Mutations in a minibinder against TsaE

The target was TsaE from Flavobacteriales, a protein that helps make the threonylcarbamoyladenosine modification of tRNA. The site combined strands bearing exposed hydrophobic side chains, a neighbouring proline-containing stretch of helix and loop, and the target's N-terminus.

Target sequence: MATLTELGRWSMQGLESLPEVARALGEALPHGGVVAIHGAMGAGKTTLVRQLLASWNVEEEGASPTFGLVHHHAVHREGGVQEVRHMDLYRLENEEEAERSGIAEMLTDGALNLVEWPERIPGLMPDDAWLIEMKVEADDSRTCILSQLRG

The starting design was a helical minibinder of 92 residues: SPKTPMELIEEAMEEVWEALEENDADRAVDVLEETLEELVGRGFKWWADLAYAKVKNSTVGDYVAQFPDEVEFDVDELLERMEEVFEEVINR

Modelled complex:
């Protein structure tokens, strides 16, 4: 039976609060698999990812290769140096492109994948993917919700 | 016109909420079934699991918690019917 468990919820008056939220997320997120990041354009998804990587003492982008829609990072977390991928799939044409480019294999190879615009790969989402939701409220504040889906 | 899986889920949650406001448990179950059939039919299993969880917990659960005196349907029976529909669609 599918169960969605809320693991955290943070309210932010502006994007300047993201570093504190990212530190809390950084302690809660898994060390591998897929974290789907859902939210409207401009909700703060990319900024959240940058702050999350910073919370893991990421090497600067210049030292980390970028291949198409996938940005590869070396981070420092409990357990040592780990690969984290940031995928911004807004411009992905279709799932066939994701399969040809190796994205489908990356989603299941044990590294942690932070995926913006998971709706672009709806058929490739693993059964155990986590969900971050970024909402912009009527008063322009933001709400970030971390959930784990267990089926 | 194909909607994204999250658009389908959000619309289902709104339609279920409206059905519950009218005490129309049959329509709430039908909306869930139709949504799950589309998601599963398109191969979107994770999204189907998410849809079921959001309808069960964030829609039915929230409505009943917020408006317990307005509920005229049997909540346990509704949730059991929704689980039966989910299991039937997922296991095709």
């Amino acid at each position: 039976m599918a169960t969605l468990t809320e693991l955290g919820r943070w309210s932010m008056q502006g994007l300047e609060s993201l570093p504190e939220v990212a530190r809390a997320l950084g302690e809660a997120l898994p060390h591998g698999g897929v974290v789907a990041i859902h939210g409207a354009m401009g909700a703060g998804k990319t900024t959240l990812v940058r702050q999350l990587l910073a919370s893991w003492n990421v090497e600067e982008e210049g030292a980390s290769p970028t291949f198409g829609l996938v940005h590869h990072h070396a981070v420092h977390r409990e357990g040592g140096v780990q690969e984290v991928r940031h995928m911004d799939l807004y411009r992905l044409e279709n799932e066939e492109e994701a399969e040809r480019s190796g994205i489908a294999e990356m989603l299941t190879d044990g590294a942690l994948n932070l995926v913006e615009w998971p709706e672009r790969i709806p058929g490739l989402m693993p059964d155990d993917a986590w969900l971050i939701e970024m909402k912009v409220e009527a008063d322009d504040s933001r709400t970030c919700i971390l959930s784990q889906l267990r089926g | 016109s194909p909607k994204t899986p999250m658009e389908l889920i959000e619309e289902a949650m709104e339609e279920v909420w409206e059905a519950l406001e009218e005490n129309d448990a049959d329509r709430a179950v039908d909306v869930l079934e139709e949504t799950l059939e589309e998601l599963v039919g398109r191969g979107f299993k994770w999204w189907a699991d998410l849809a079921y969880a959001k309808v069960k917990n964030s829609t039915v659960g929230d409505y009943v918690a917020q408006f317990p005196d307005e509920v005229e349907f049997d909540v346990d029976e509704l949730l059991e019917r929704m689980e039966e529909v989910f299991e039937e669609v997922i296991n095709r």

All structures and binding outcomes described here came from computation, and none was measured. In the starting model, the binder's third helix placed W46 against target M125, D127, A129, L131 and L149, and W47 against target P118, E119, P122 and M125. Further along that helix, L50 met target L4 and L131, and K54 paired with target E133. The binder's first helix reached target H38 and P122, while its fourth lay by the target's N-terminus. Each trial was built on, and compared with, the best design up to that point, called the reference.

1. The predicted effect of M6R on affinity was strongly detrimental. M6, in the binder's first helix, had rested against target H38. The arginine kept that contact and added a hydrogen bond to H38 and a salt bridge to target E119, while binder W46 picked up target A36. These gains did not explain the result. One possibility is that stripping water from a charged group at this spot cost more than the new polar contacts repaid. The starting design remained the reference.

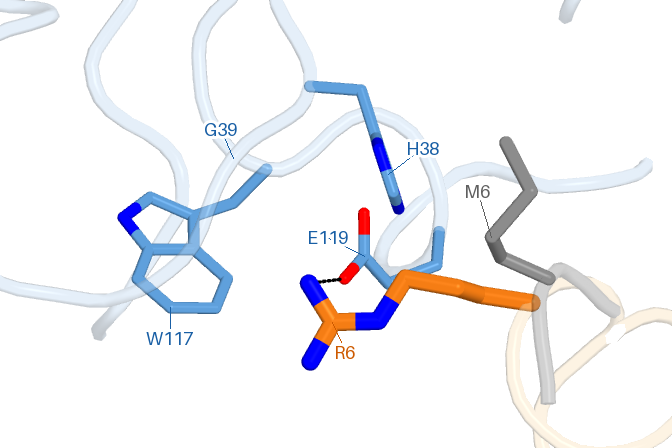
Binder M6R beside target H38, G39, W117 and E119, with the old side chain in gray, the new one in orange and the target's residues in blue. Here and below, any dashes link polar atoms that lie close in one sampled model; the discussion ignores those that don't recur across predictions.

2. With K54S, the binder's modelled grip on the target loosened. The lysine had lain against target L4 and formed a salt bridge with target E133, using both its aliphatic stem and its charged tip. Serine, short and neutral, only grazed L4 and made no salt bridge. With nothing gained in exchange, those losses probably accounted for the decline, and the mutation was not kept.

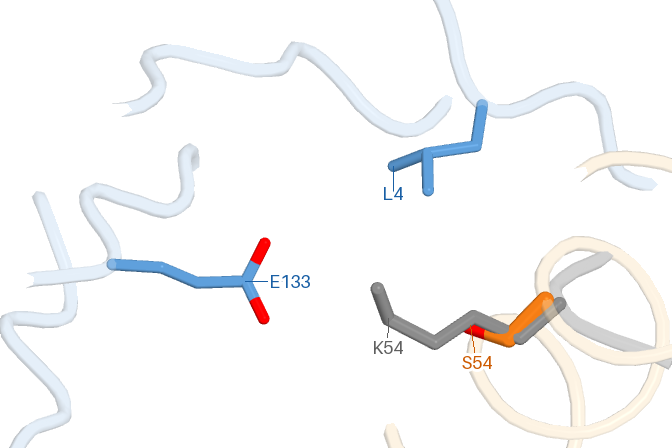
Binder K54S with target L4 and E133.

3. Between the reference and the W46F + Q66E variant, the better predicted binder was the reference. Phenylalanine at 46 still met target M125, A129 and L149, but lost D127 and L131. Having no ring NH, it also gave up the hydrogen bond to the backbone of target A129. Binder position 66, further along the third helix, made no lasting contact as either residue. The smaller ring was the likelier cause, although this trial did not separate the two mutations.

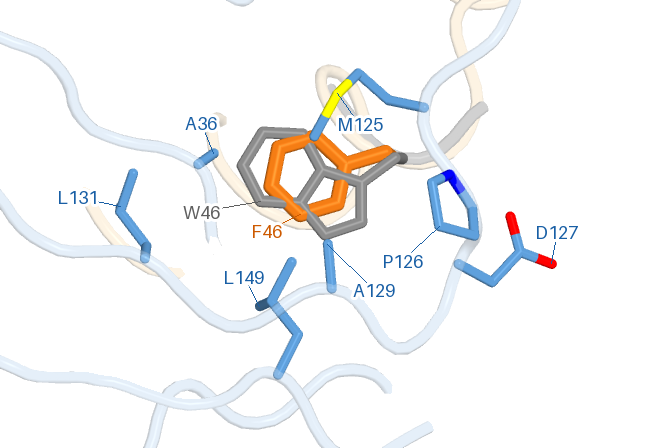
Binder W46F among target A36, M125, P126, D127, A129, L131 and L149.

4. Set against the reference, the R92Q variant was predicted to bind about the same. The binder's last residue had no persistent contact with the target as arginine or as glutamine. Elsewhere, binder K45 lost its contact with target D127 at no evident cost. The reference stayed as it was.

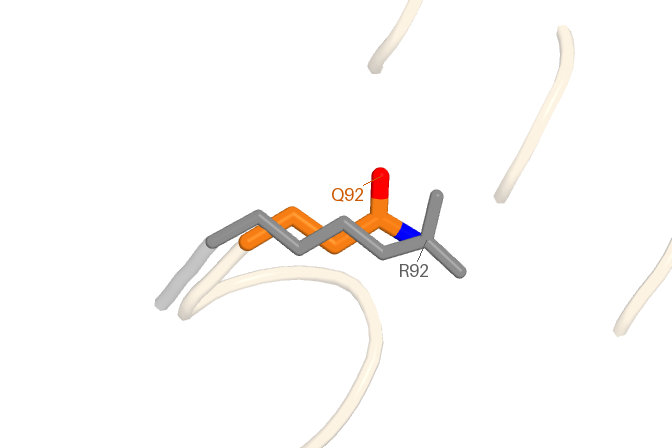
Binder R92Q, with no target residue near enough to be drawn.

5. For K56I, essentially no effect on affinity was expected. The lysine, on the third helix, had only brushed target M1, and the isoleucine found no steady partner. A hydrophobic side chain generally helps when it has a surface to bury against, and this one appeared to have none. It was not carried forward.

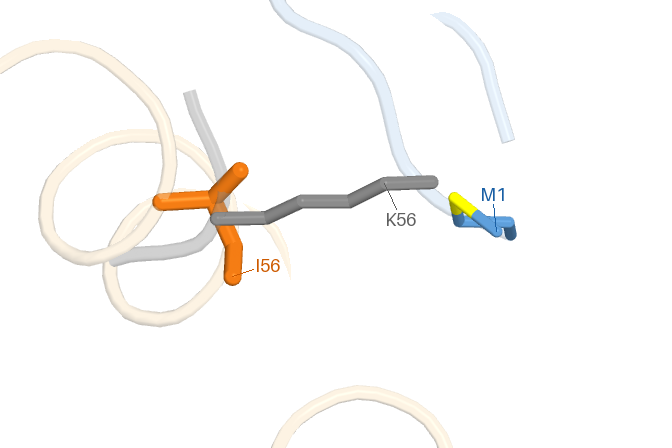
Binder K56I near target M1.

6. The computed grip of the F44M + W47I variant loosened greatly. In the reference, F44, in the loop before the third helix, covered target P122 and G123. W47 spread over target P118, E119, P122 and M125 and donated a hydrogen bond to the P122 backbone. The variant could not be placed reliably on the target, so its contacts were unknown. Aromatic faces stack well against proline rings, and removing both plausibly undid this patch, but the blame could not be divided between the mutations.

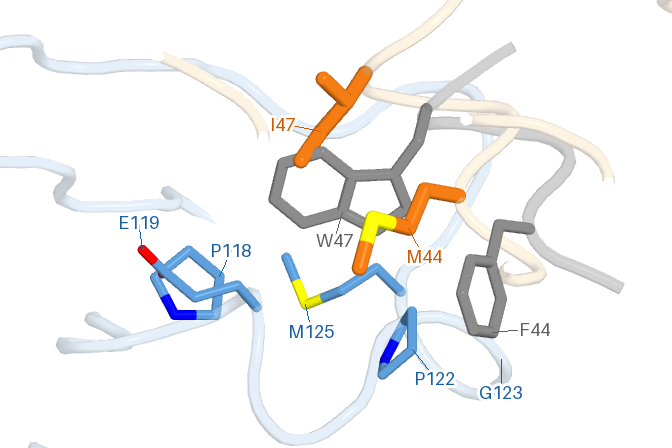
Binder F44M + W47I with target P118, E119, P122, G123 and M125.

7. Of the reference and the W46I variant, the reference was by far the better binder in the prediction. The tryptophan had spanned the patch around target M125, A129, L131 and L149, whereas with isoleucine no dependable binding arrangement emerged. A short, branched side chain presumably could not cover the surface that a flat ring reached, nor could it hydrogen bond to the A129 backbone.

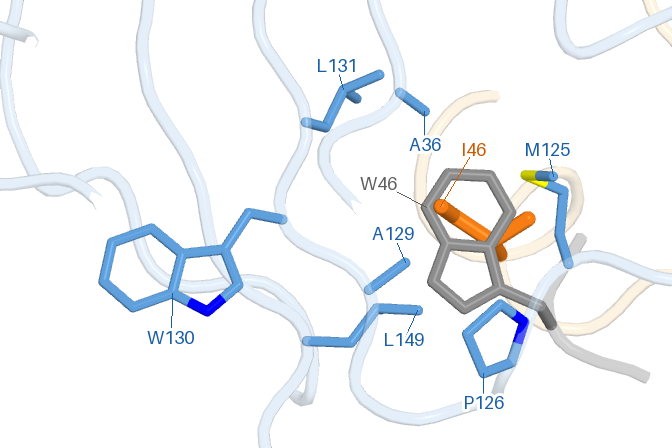
Binder W46I among target A36, M125, P126, A129, W130, L131 and L149.

8. The K54R + F86Y variant, compared with the reference, came out about level in predicted binding. Arginine did what lysine had done, lying on target L4 and pairing with target E133. On the fourth helix, tyrosine kept the phenylalanine's contact with target A2 and extended to M1, and binder W46 also gained target A36. Both mutations largely preserved the existing chemistry, and neither was adopted.

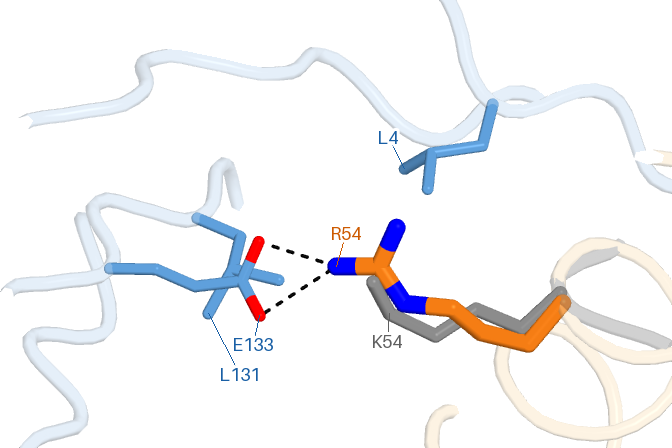
Binder K54R with target L4, L131 and E133.

9. The computed effect of Y52M on affinity was negligible. This third-helix position traded the tyrosine's contact with target M1 for a methionine contact with target A2. One modest contact at the end of the target chain seemed as good as another, and the starting design was still the reference.

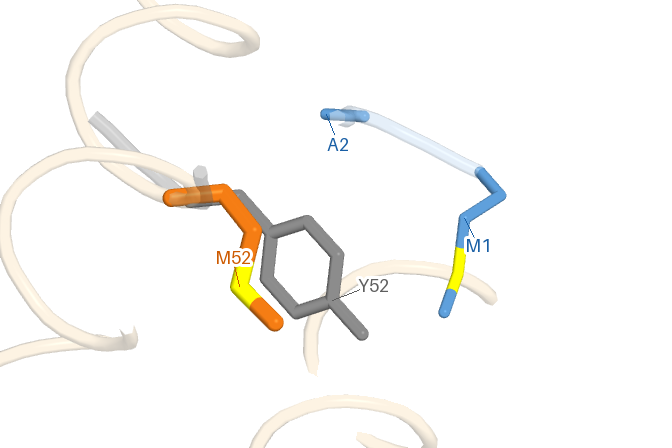
Binder Y52M beside target M1 and A2.

10. With W46F + K54S, the predicted grip tightened greatly. F46 lost the tryptophan's backbone hydrogen bond and its contacts with target D127 and L149, but held M125, A129 and L131 and added A36. S54 gave up target L4 and the salt bridge, only skimming target H38 and E133. The binder also shifted on the target: its D49 and Y52 came onto target L4, and its L50 onto target H38. In exchange, binder T4, F44 and D49 left target E119, G123 and A2, respectively. This was striking, since K54S alone and W46F alongside Q66E had both been setbacks. The likely reading is that two smaller side chains together allowed a seating that neither favored separately. This variant became the reference.

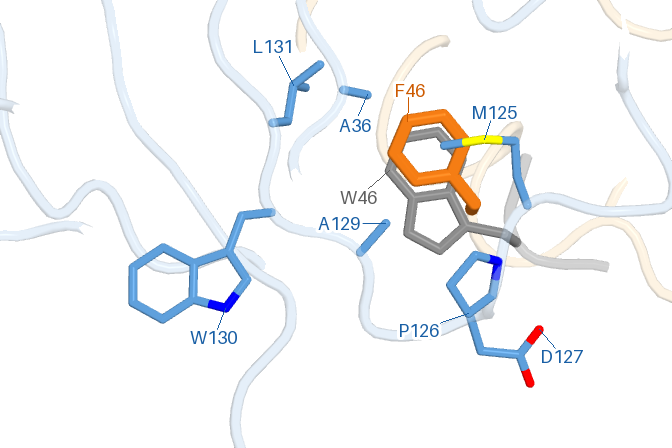
Binder W46F among target A36, M125, P126, D127, A129, W130 and L131.

11. Between the new reference and its E83N + E87Y variant, the reference was predicted to be much the better binder. E87, on the fourth helix, had lain against target T3 and hydrogen bonded to it, while the tyrosine merely grazed target M1 and A2. Binder position 83 went from a faint contact with T3 to resting on M1. Further along, binder I90 lost target L149, and binder N91 lost M1 and its hydrogen bond to the A2 backbone. The pair seemed to unseat the end of this helix, perhaps through loss of the T3 bond, though neither mutation was tested alone.

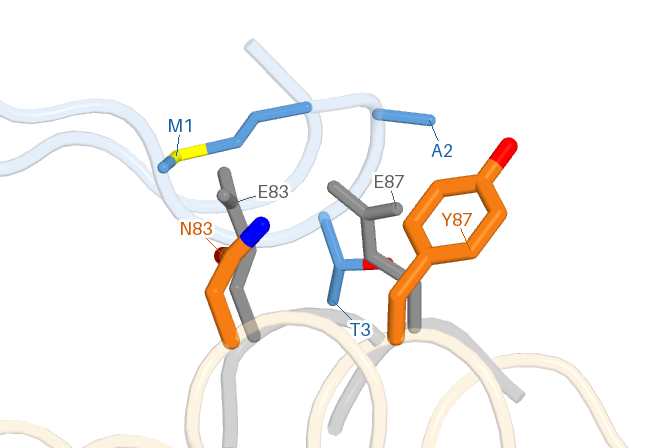
Binder E83N + E87Y with target M1, A2 and T3.

12. The expected effect of A53K + G61E on affinity was severely detrimental. Both positions lay on the third helix, where A53 had lightly touched target L4, L131 and E133, and G61 had no stable contact. The modelling gave no trustworthy placement for the variant. A long, charged lysine may not have fitted where a methyl group faced the target's strands, even with E133 nearby, but a contribution from G61E could not be excluded.

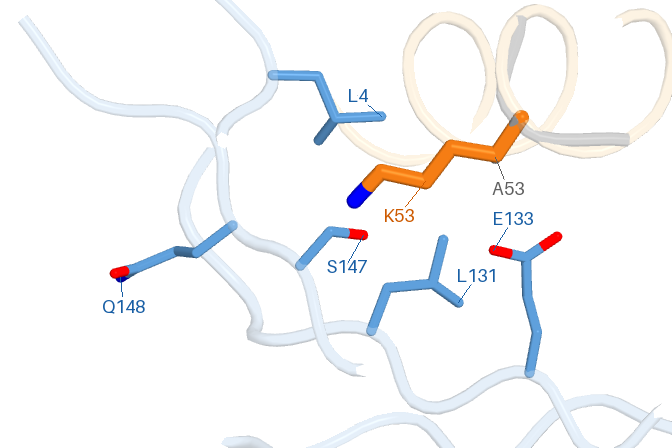
Binder A53K, with the variant laid onto the earlier design's pose, beside target L4, L131, E133, S147 and Q148.

13. The modelled grip of the M6Y + N91H variant loosened sharply. M6 had nestled against target H38 and E119, while N91 had met target M1 and A2 and hydrogen bonded to the A2 backbone. The variant's position on the target was too uncertain to assign new contacts. Rigid rings may have suited these two separate spots poorly, and either mutation or both could have been responsible.

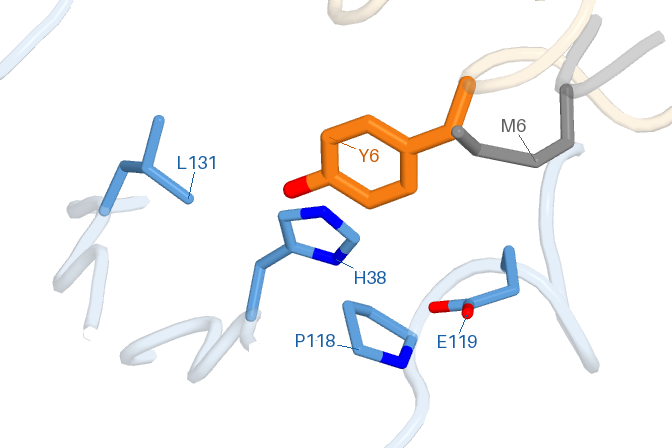
Binder M6Y with target H38, P118, E119 and L131.

14. Of the reference and the F46Y + I90L variant, the better computed binder was the reference, by a wide margin. The tyrosine hydrogen bonded to target H38 and reached L149 but left A36, and leucine at 90 lost the isoleucine's hold on L149. The binder shifted, so that its M6 and L50 came off H38 and its D49 off target L4. New contacts from binder F44, W47 and A53 to target G123, H38 and L4, respectively, did not compensate. Accommodating the hydroxyl may have disturbed the seating, though I90L could also have mattered.

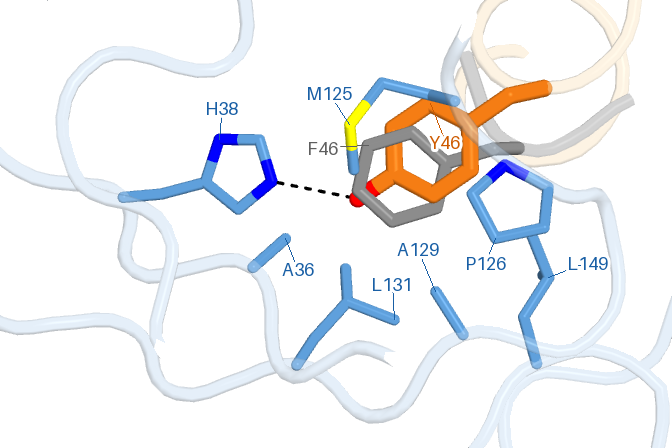
Binder F46Y among target A36, H38, M125, P126, A129, L131 and L149.

15. Against the reference, the F46W + E83K variant was predicted to bind far more weakly. Tryptophan recovered target D127, L149 and the hydrogen bond to the A129 backbone, and K83 lay on target M1 where the glutamate had brushed T3. But the binder moved again. Its F44 and A53 gained target G123 and L4, while its D49 and Y52 left L4 and its L50 left target H38, undoing the contacts those three residues had acquired in trial 10. This suggested that the larger ring was at odds with the newer seating, with the caveat that a charge reversal came along with it.

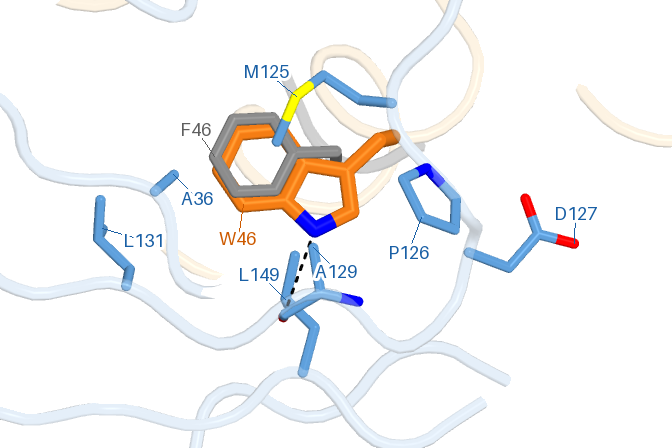
Binder F46W among target A36, M125, P126, D127, A129, L131 and L149.

16. The predicted effect of D49G on affinity was beneficial. The aspartate, on the third helix, had pressed against target L4, whereas glycine scarcely reached it, and binder I90 gained a contact with target A2. Glycine usually costs a helix some stability, but removing a carboxylate from beside a leucine may have relieved a desolvation penalty and let neighbouring residues settle. The mutation was kept.

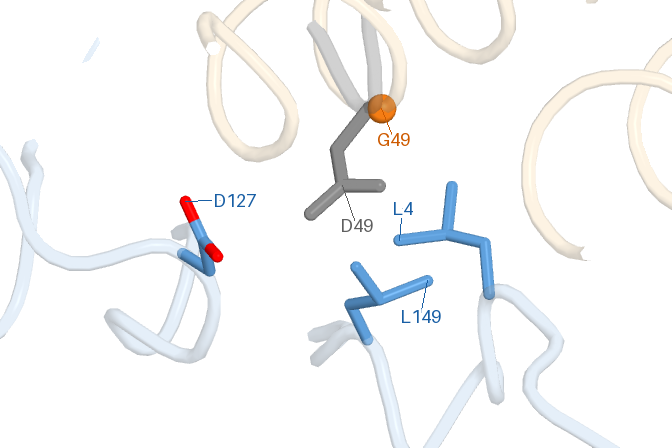
Binder D49G with target L4, D127 and L149.

The best design overall carried W46F + D49G + K54S. Its interface was modelled with confidence, and it was predicted to bind far better than the start.

Final sequence: SPKTPMELIEEAMEEVWEALEENDADRAVDVLEETLEELVGRGFKFWAGLAYASVKNSTVGDYVAQFPDEVEFDVDELLERMEEVFEEVINR

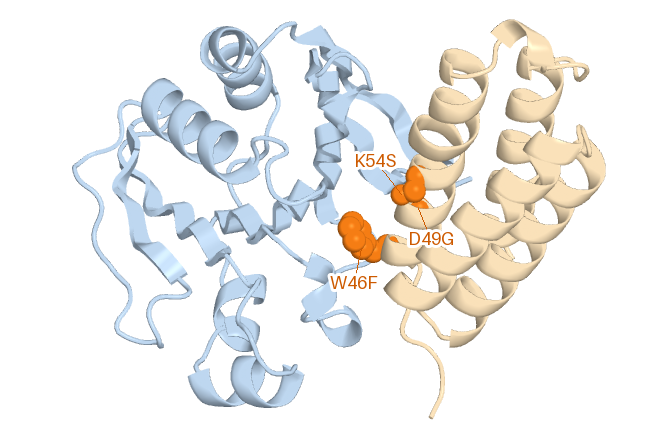
The whole final complex, with the target in pale blue, the binder in pale orange and the side chains that differ from the start as orange spheres.

The predictions favored a binder centred on two aromatic residues of the third helix. F46 covered target A36, M125, D127, A129 and L131, while W47 lay across target P118 and P122 and hydrogen bonded to the P122 backbone. Nonpolar M6 and L50 met target H38, and Y52 rested on target L4. Phenylalanine at binder position 46 and serine at 54 were favored only as a pair, and in that setting glycine was preferred to aspartate at 49.

Around this core, the binder's fourth helix held the target's N-terminus and L149, with hydrophobic F86 and I90 supplying packing and polar E87 and N91 supplying hydrogen bonds. In the final model, binder N57 also hydrogen bonded to target R9, E133 and K135, and binder D62 paired with K135, although neither binder position was varied.

The predictions disfavored arginine at binder position 6 and isoleucine at 46. On the less direct evidence of paired mutations, they also argued against removing the rings at 44 and 47, enlarging F46 once S54 was present, putting a long charged residue at 53, or disturbing E87, I90 and N91. Overall they favored a well-seated nonpolar face, and an extra hydrogen bond or salt bridge was no guarantee of improvement.